The target is a bacterial glycosyltransferase 2-like domain-containing protein.

Target sequence: MRVGLVEPKISIIIPVYNVERYLRECLDSVVNQTLKDIEIICVNDGSTDGSPSILKDYASQDDRIVVINKKS

Starting nanobody binder, numbered sequentially along its chain: QVQLVETGGGSVQAGDSLTLSCAASERIDGFVRIGWYRQVPGKEREPVAALNIYRGRPNYADSVEGRFTISRDNAKNTMYLRMSSLKPEDTAVYYCAALVLTESLRLKYYWGQGTQVTVSS

All structures and binding outcomes here are computed predictions, not measurements.

If the binder's Tyr54Phe/Leu101Lys replacements were the only difference from the starting sequence, would binding remain the same?

Prediction: No, it would decrease sharply. Originally, Tyr54 in CDR2 rests against target Val66 and Ile68, and Leu101 in CDR3 against target Val43. The variant cannot be placed reliably on the target. A charged lysine may suit that nonpolar strand poorly, though this round does not separate the two replacements. The start remains the parent sequence.

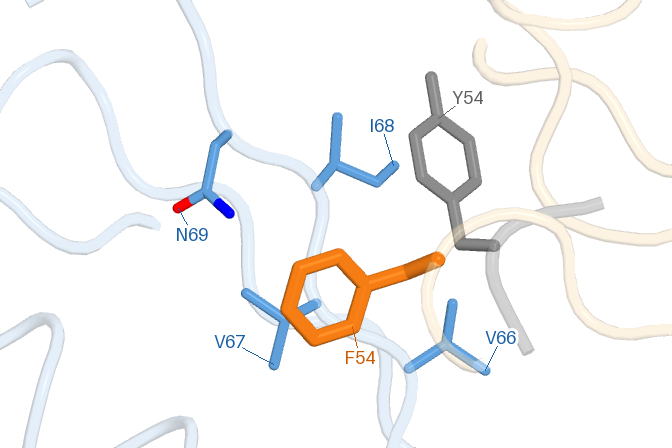
Tyr54Phe, with the old side chain gray, the new one orange, and target Val66, Val67, Ile68 and Asn69 blue. In every panel, a dashed line is a polar contact in that particular model; the discussion ignores those that don't recur across predictions.

Does Tyr54Glu/Arg106Pro damage the interface?

Prediction: Yes, binding likely suffers badly, and no dependable bound structure emerges. Glutamate puts a negative charge where tyrosine covered target Val66 and Ile68. Arg106 has no stable contact to lose, but proline could distort CDR3, so either replacement may be responsible.

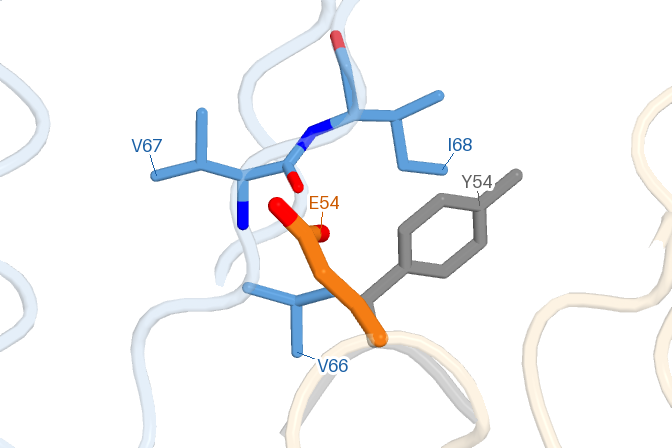
Tyr54Glu, overlaid on the earlier design's pose beside target Val66, Val67 and Ile68.

Judge the Arg55Lys/Tyr109Arg variant: does binding drop?

Prediction: No, it climbs. Lys55 keeps arginine's hydrogen bonds to the backbone of target Ala59 and Ile65, while giving up a salt bridge to target Asp63. Arg109 forms a salt bridge with target Glu7, where tyrosine had no lasting contact. That new charge pair plausibly outweighs the lost one, and both replacements enter the parent sequence.

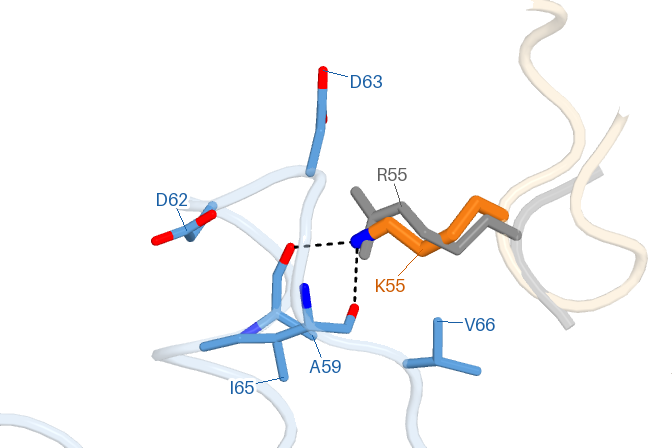
Arg55Lys among target Ala59, Asp62, Asp63, Ile65 and Val66.

In which direction does Tyr54Leu/Leu107Phe shift affinity?

Prediction: Downward; affinity likely drops steeply. Leu54 still meets target Val66 and Ile68, and Phe107 keeps target Ile13 and Ile41 while also reaching target Ser11. Binder Asn52 loses touch with target Val66. These small shifts hardly explain the drop, although the larger ring may fit its site poorly.

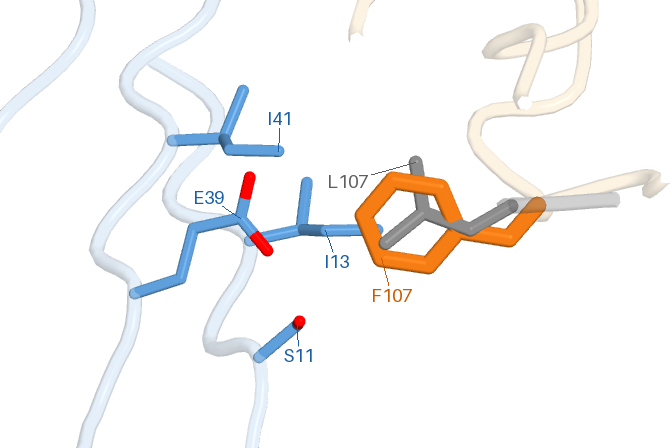
Leu107Phe with target Ser11, Ile13, Glu39 and Ile41.

Is the interaction likely to be reinforced by Asn52Ile/Pro58Thr?

Prediction: Yes, likely reinforced. The contacts offer little explanation: Ile52 only grazes target Val66, which asparagine lay against, and position 58 holds no stable contact either way. Binder Arg57 now leans on target Asp63, so CDR2 may have settled differently. Both replacements join the parent sequence.

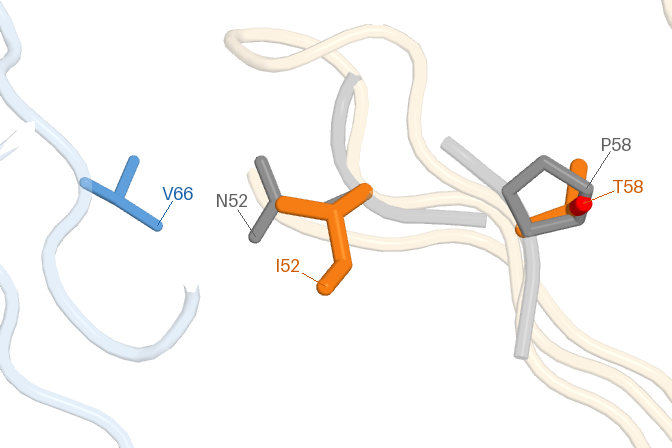
Asn52Ile/Pro58Thr with target Val66.

Is the Asp29Glu/Gly30Ser variant going to bind the target worse?

Prediction: No, about equally. Neither CDR1 position engages the target consistently, before or after. Elsewhere, binder Leu101 gains contact with target Val43 while binder Lys55 loses target Val66. The parent sequence is kept.

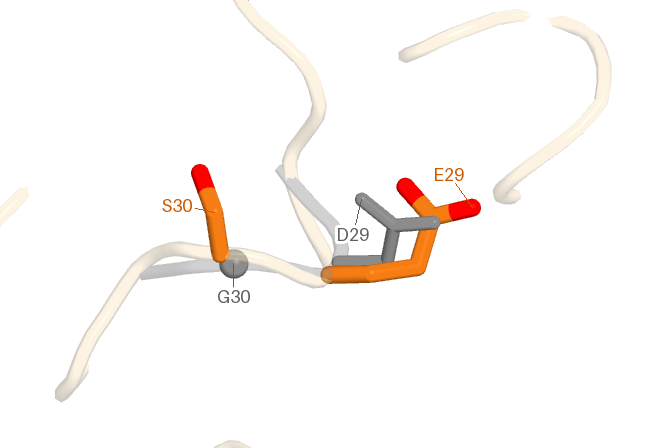
Asp29Glu/Gly30Ser, with no target residue near enough to draw.

If Tyr54Arg/Leu99Asn were the only difference from the parent sequence, would binding remain the same?

Prediction: Yes, it would stay about the same. Arg54 lies against target Val66 and Ile68 as tyrosine does, presumably using the hydrocarbon part of its side chain. Asn99 gives up only a glancing touch on target Glu39. Binder Asn59 loses its hydrogen bond to the backbone of target Leu5, without evident net cost. Neither replacement is retained.

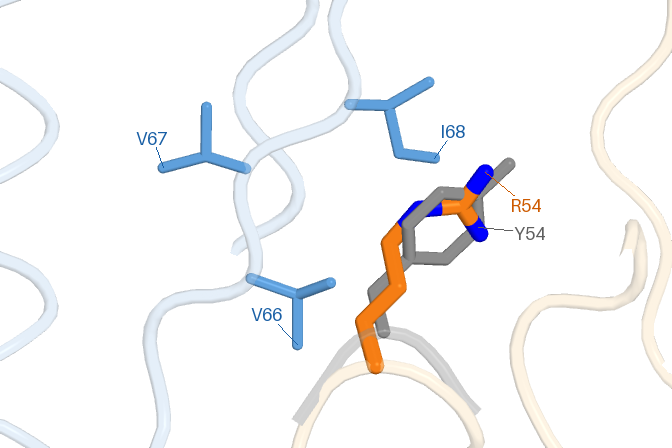
Tyr54Arg beside target Val66, Val67 and Ile68.

Can you tell whether Lys55Tyr/Arg57Lys damages the interface?

Prediction: Yes, binding likely suffers. Tyr55 keeps the backbone hydrogen bonds and adds one to target Asp62, and Lys57 gains a salt bridge with target Asp63. However, position 55 leaves target Val66, binder Tyr54 shifts from target Ile68 to Val67, and binder Asn59 loses its backbone hydrogen bond. Accommodating the ring may cost more than the new polar contacts return.

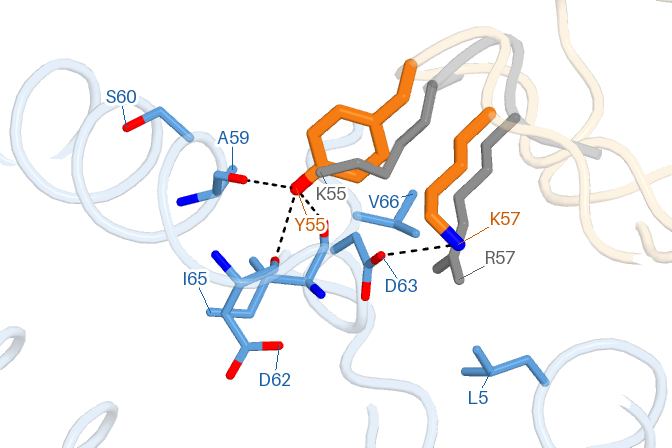
Lys55Tyr/Arg57Lys with target Leu5, Ala59, Asp62, Asp63, Ile65 and Val66.

Judge the Tyr54Phe/Lys108Val variant: does binding drop?

Prediction: No, it holds steady. Phe54 covers target Val66 and Ile68 without tyrosine's hydroxyl, and position 108 has no regular partner in either form. This tolerance points to Leu101Lys as the likelier cause of the first round's loss, although the parent sequence then was different. Neither replacement is carried forward.

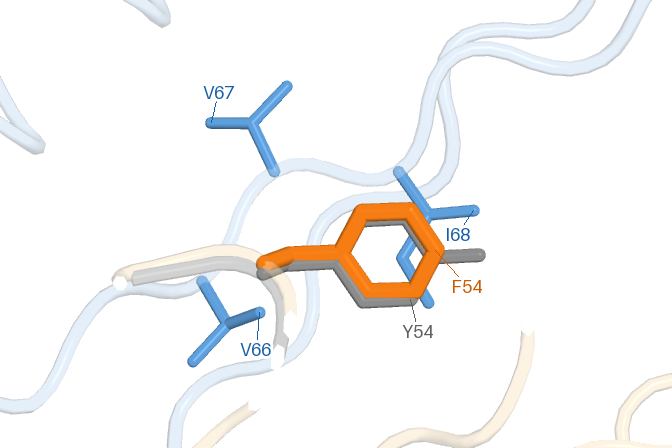
Tyr54Phe beside target Val66, Val67 and Ile68.

In which direction does Leu101Val/Leu105Glu shift affinity?

Prediction: Neither direction; affinity is likely about unchanged. Val101 sits against target Val43, which leucine only brushes in the parent sequence. Glu105 trades nonpolar contact with target Pro15 and Val43 for a salt bridge to target Lys70, while approaching the like charge of target Asp45. Gains and losses may cancel, and the parent sequence stands.

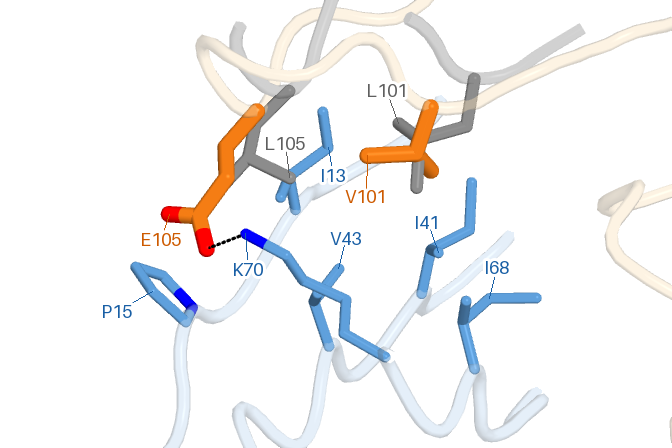
Leu101Val/Leu105Glu with target Ile13, Pro15, Ile41, Val43, Ile68 and Lys70.

Is the interaction likely to be reinforced by Tyr54Trp/Leu99Gly?

Prediction: No, likely undermined. Trp54 keeps target Ile68, but both it and binder Lys55 lose target Val66. Gly99 drops a faint contact with target Glu39, and binder Leu101 takes over target Ile13 from Leu107. The bulky indole may fit poorly, or glycine may loosen the base of CDR3.

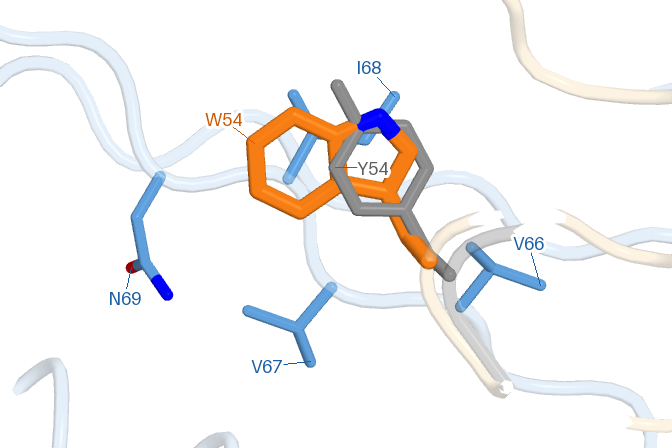
Tyr54Trp beside target Val66, Val67, Ile68 and Asn69.

Is the Arg33Leu/Tyr54Asp variant going to bind the target worse?

Prediction: Yes, far worse, with no credible bound arrangement. In the parent sequence, Arg33 in CDR1 forms salt bridges with target Glu7 and Glu39 and rests on target Pro8. Leucine cannot pair with those acids, and Asp54 would bring a negative charge to nonpolar target Val66 and Ile68. Either could account for the loss.

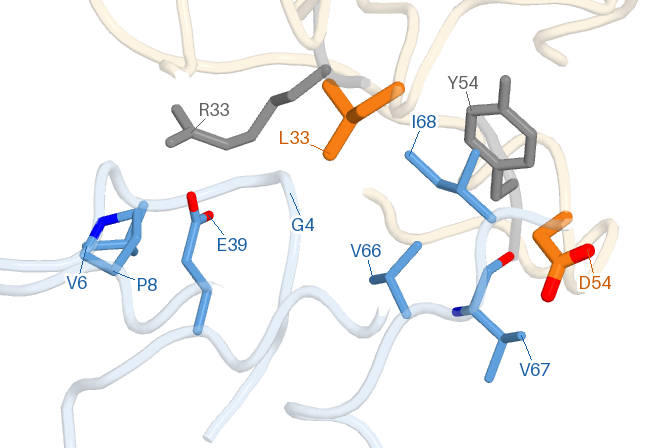
Arg33Leu/Tyr54Asp with target Val6, Pro8, Glu39, Val66 and Ile68.

If Arg57Asn/Asn59Val were the only difference from the parent sequence, would binding remain the same?

Prediction: No, it would decrease greatly. Asn57 no longer reaches target Asp63. Val59 touches target Arg2 and Leu5, but its side chain cannot make asparagine's hydrogen bond to the latter's backbone. Binder Pro47 and Ala50 also lose target Glu7 and Val6, respectively, suggesting a looser hold on the target's N-terminal loop.

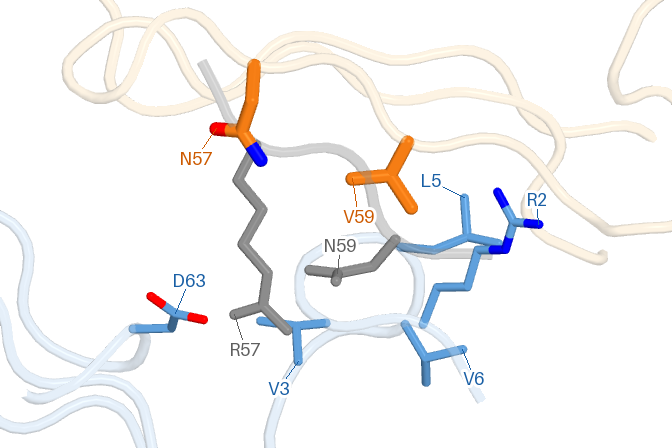
Arg57Asn/Asn59Val with target Arg2, Val3, Leu5, Val6 and Asp63.

Does Arg33Asn/Arg109Gln damage the interface?

Prediction: Yes, binding likely suffers severely, and the variant finds no convincing position on the target. Both arginines pair with target Glu7, and Arg33 also with target Glu39. Shorter, neutral amides cannot form these salt bridges, which suggests that this acidic patch needs positive charge opposite it. Each arginine's share is unresolved.

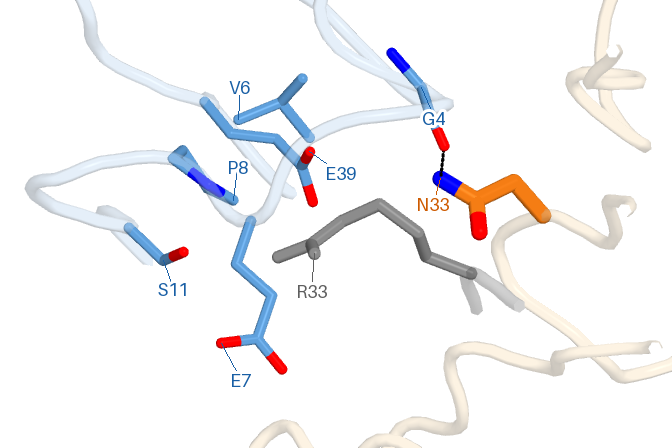
Arg33Asn with target Val6, Glu7, Pro8, Ser11 and Glu39.

Judge the Tyr54Val/Arg57Ile variant: does binding drop?

Prediction: No, it climbs. Val54 keeps target Val66 and releases target Ile68, while Ile57 lies against target Asp63 as arginine did. No added contact explains the gain, though these beta-branched side chains may steady CDR2. Evidently neither a ring at 54 nor a charge at 57 is required. Both replacements enter the parent sequence.

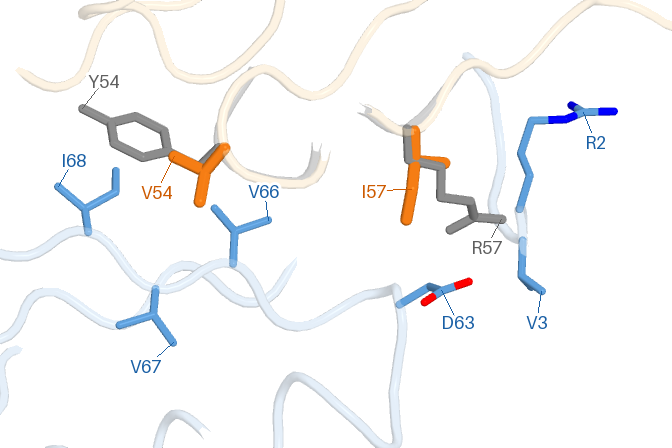
Tyr54Val/Arg57Ile with target Arg2, Val3, Asp63, Val66 and Ile68.

In which direction does Leu99Asn/Lys108Glu shift affinity?

Prediction: Neither direction; affinity likely stays much the same. Asn99 loses a marginal touch on target Glu39, and the charge reversal at 108 involves no stable contact. Binder Arg33 exchanges its salt bridge with target Glu7 for a hydrogen bond to the backbone of target Val6, perhaps an even trade. The parent sequence is kept.

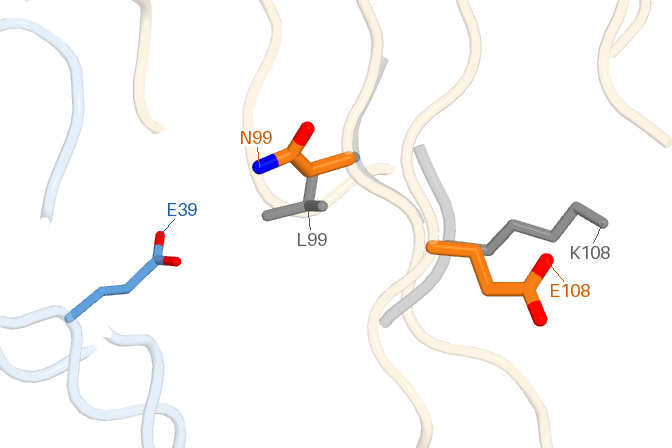
Leu99Asn/Lys108Glu with target Glu39.

Is the interaction likely to be reinforced by Asp29Glu/Gly30Ser in the current parent sequence?

Prediction: No, likely left as is. As in the earlier round with this pair, neither position makes lasting contact with the target, and the replacements are not adopted.

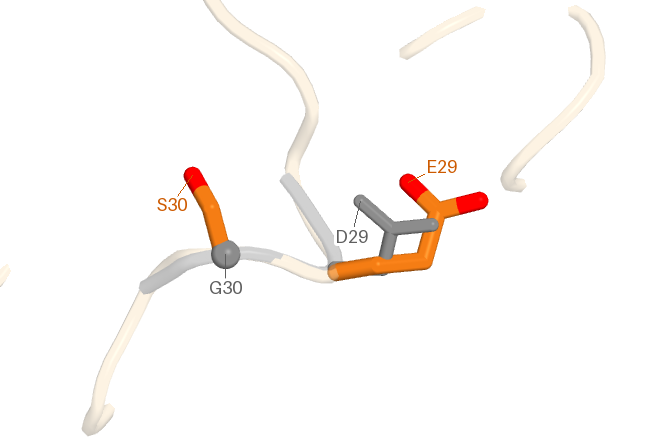
Asp29Glu/Gly30Ser, with no target residue within drawing distance.

Is the Ala50Val/Arg109Ile variant going to bind the target worse?

Prediction: Yes, much worse. Ile109 forfeits the salt bridge to target Glu7. Val50 still meets target Val6, but binder Asn59 no longer nestles against target Leu5, nor binder Lys55 against target Val66. The missing charge pair is a plausible cause, and extra bulk at 50 may contribute.

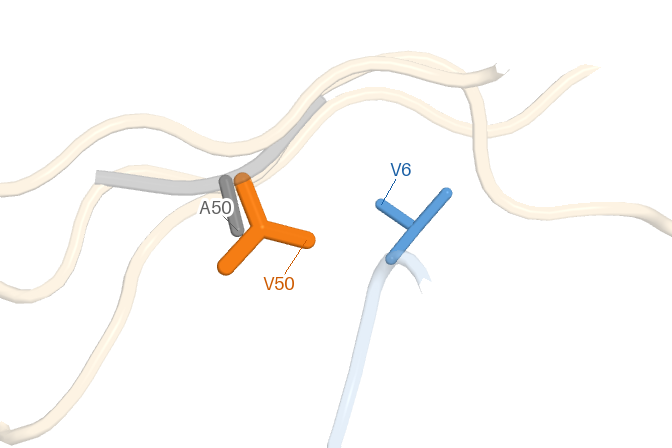
Ala50Val beside target Val6.

Which design comes out best overall?

Prediction: The one carrying Asn52Ile/Tyr54Val/Arg55Lys/Arg57Ile/Pro58Thr/Tyr109Arg. It is expected to bind far better than the start, with moderate confidence in its modelled interface.

Final sequence: QVQLVETGGGSVQAGDSLTLSCAASERIDGFVRIGWYRQVPGKEREPVAALIIVKGITNYADSVEGRFTISRDNAKNTMYLRMSSLKPEDTAVYYCAALVLTESLRLKRYWGQGTQVTVSS

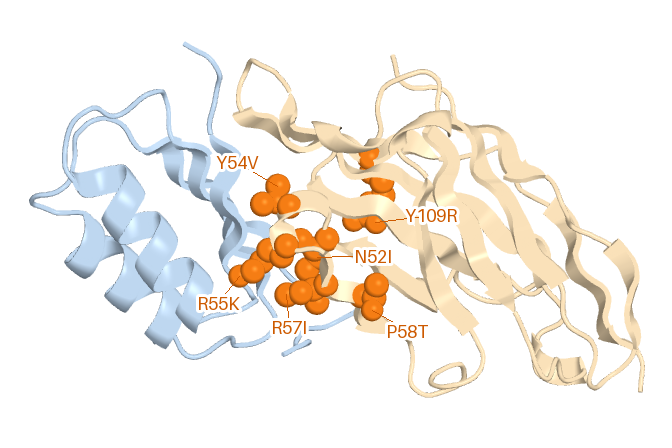
The whole final complex, with the target pale blue, the binder pale orange, and side chains that differ from the start as orange spheres.

What does this target want from a binder?

The predictions favor arginines at binder positions 33 and 109, facing the acidic patch of target Glu7 and Glu39, with framework Tyr37 also hydrogen bonding to target Glu7. They favor side chains that bond to the target's backbone: Lys55 to target Ala59, Asp62 and Ile65, and Asn59 to target Gly4 and Leu5.

Around these polar anchors, they favor nonpolar residues of modest size. Binder Pro47 and Ala50 meet target Val6, while binder Leu101, Leu105 and Leu107 cover target Ile13, Pro15, Ile41 and Val43. In CDR2, Val54 with Ile57, and Ile52 with Thr58, are favored as pairs. Binder positions 29, 30 and 108 appear tolerant, as does 54 toward phenylalanine or arginine, and 105 accepts glutamate alongside Val101.

Because the replacements come in pairs, the cautions are inferences. The predictions argue against removing the charge at binder position 33 or 109, replacing Asn59 with a nonpolar residue, placing an acid at 54 or lysine at 101, and adding bulk with valine at 50, tryptophan at 54, tyrosine at 55 or phenylalanine at 107.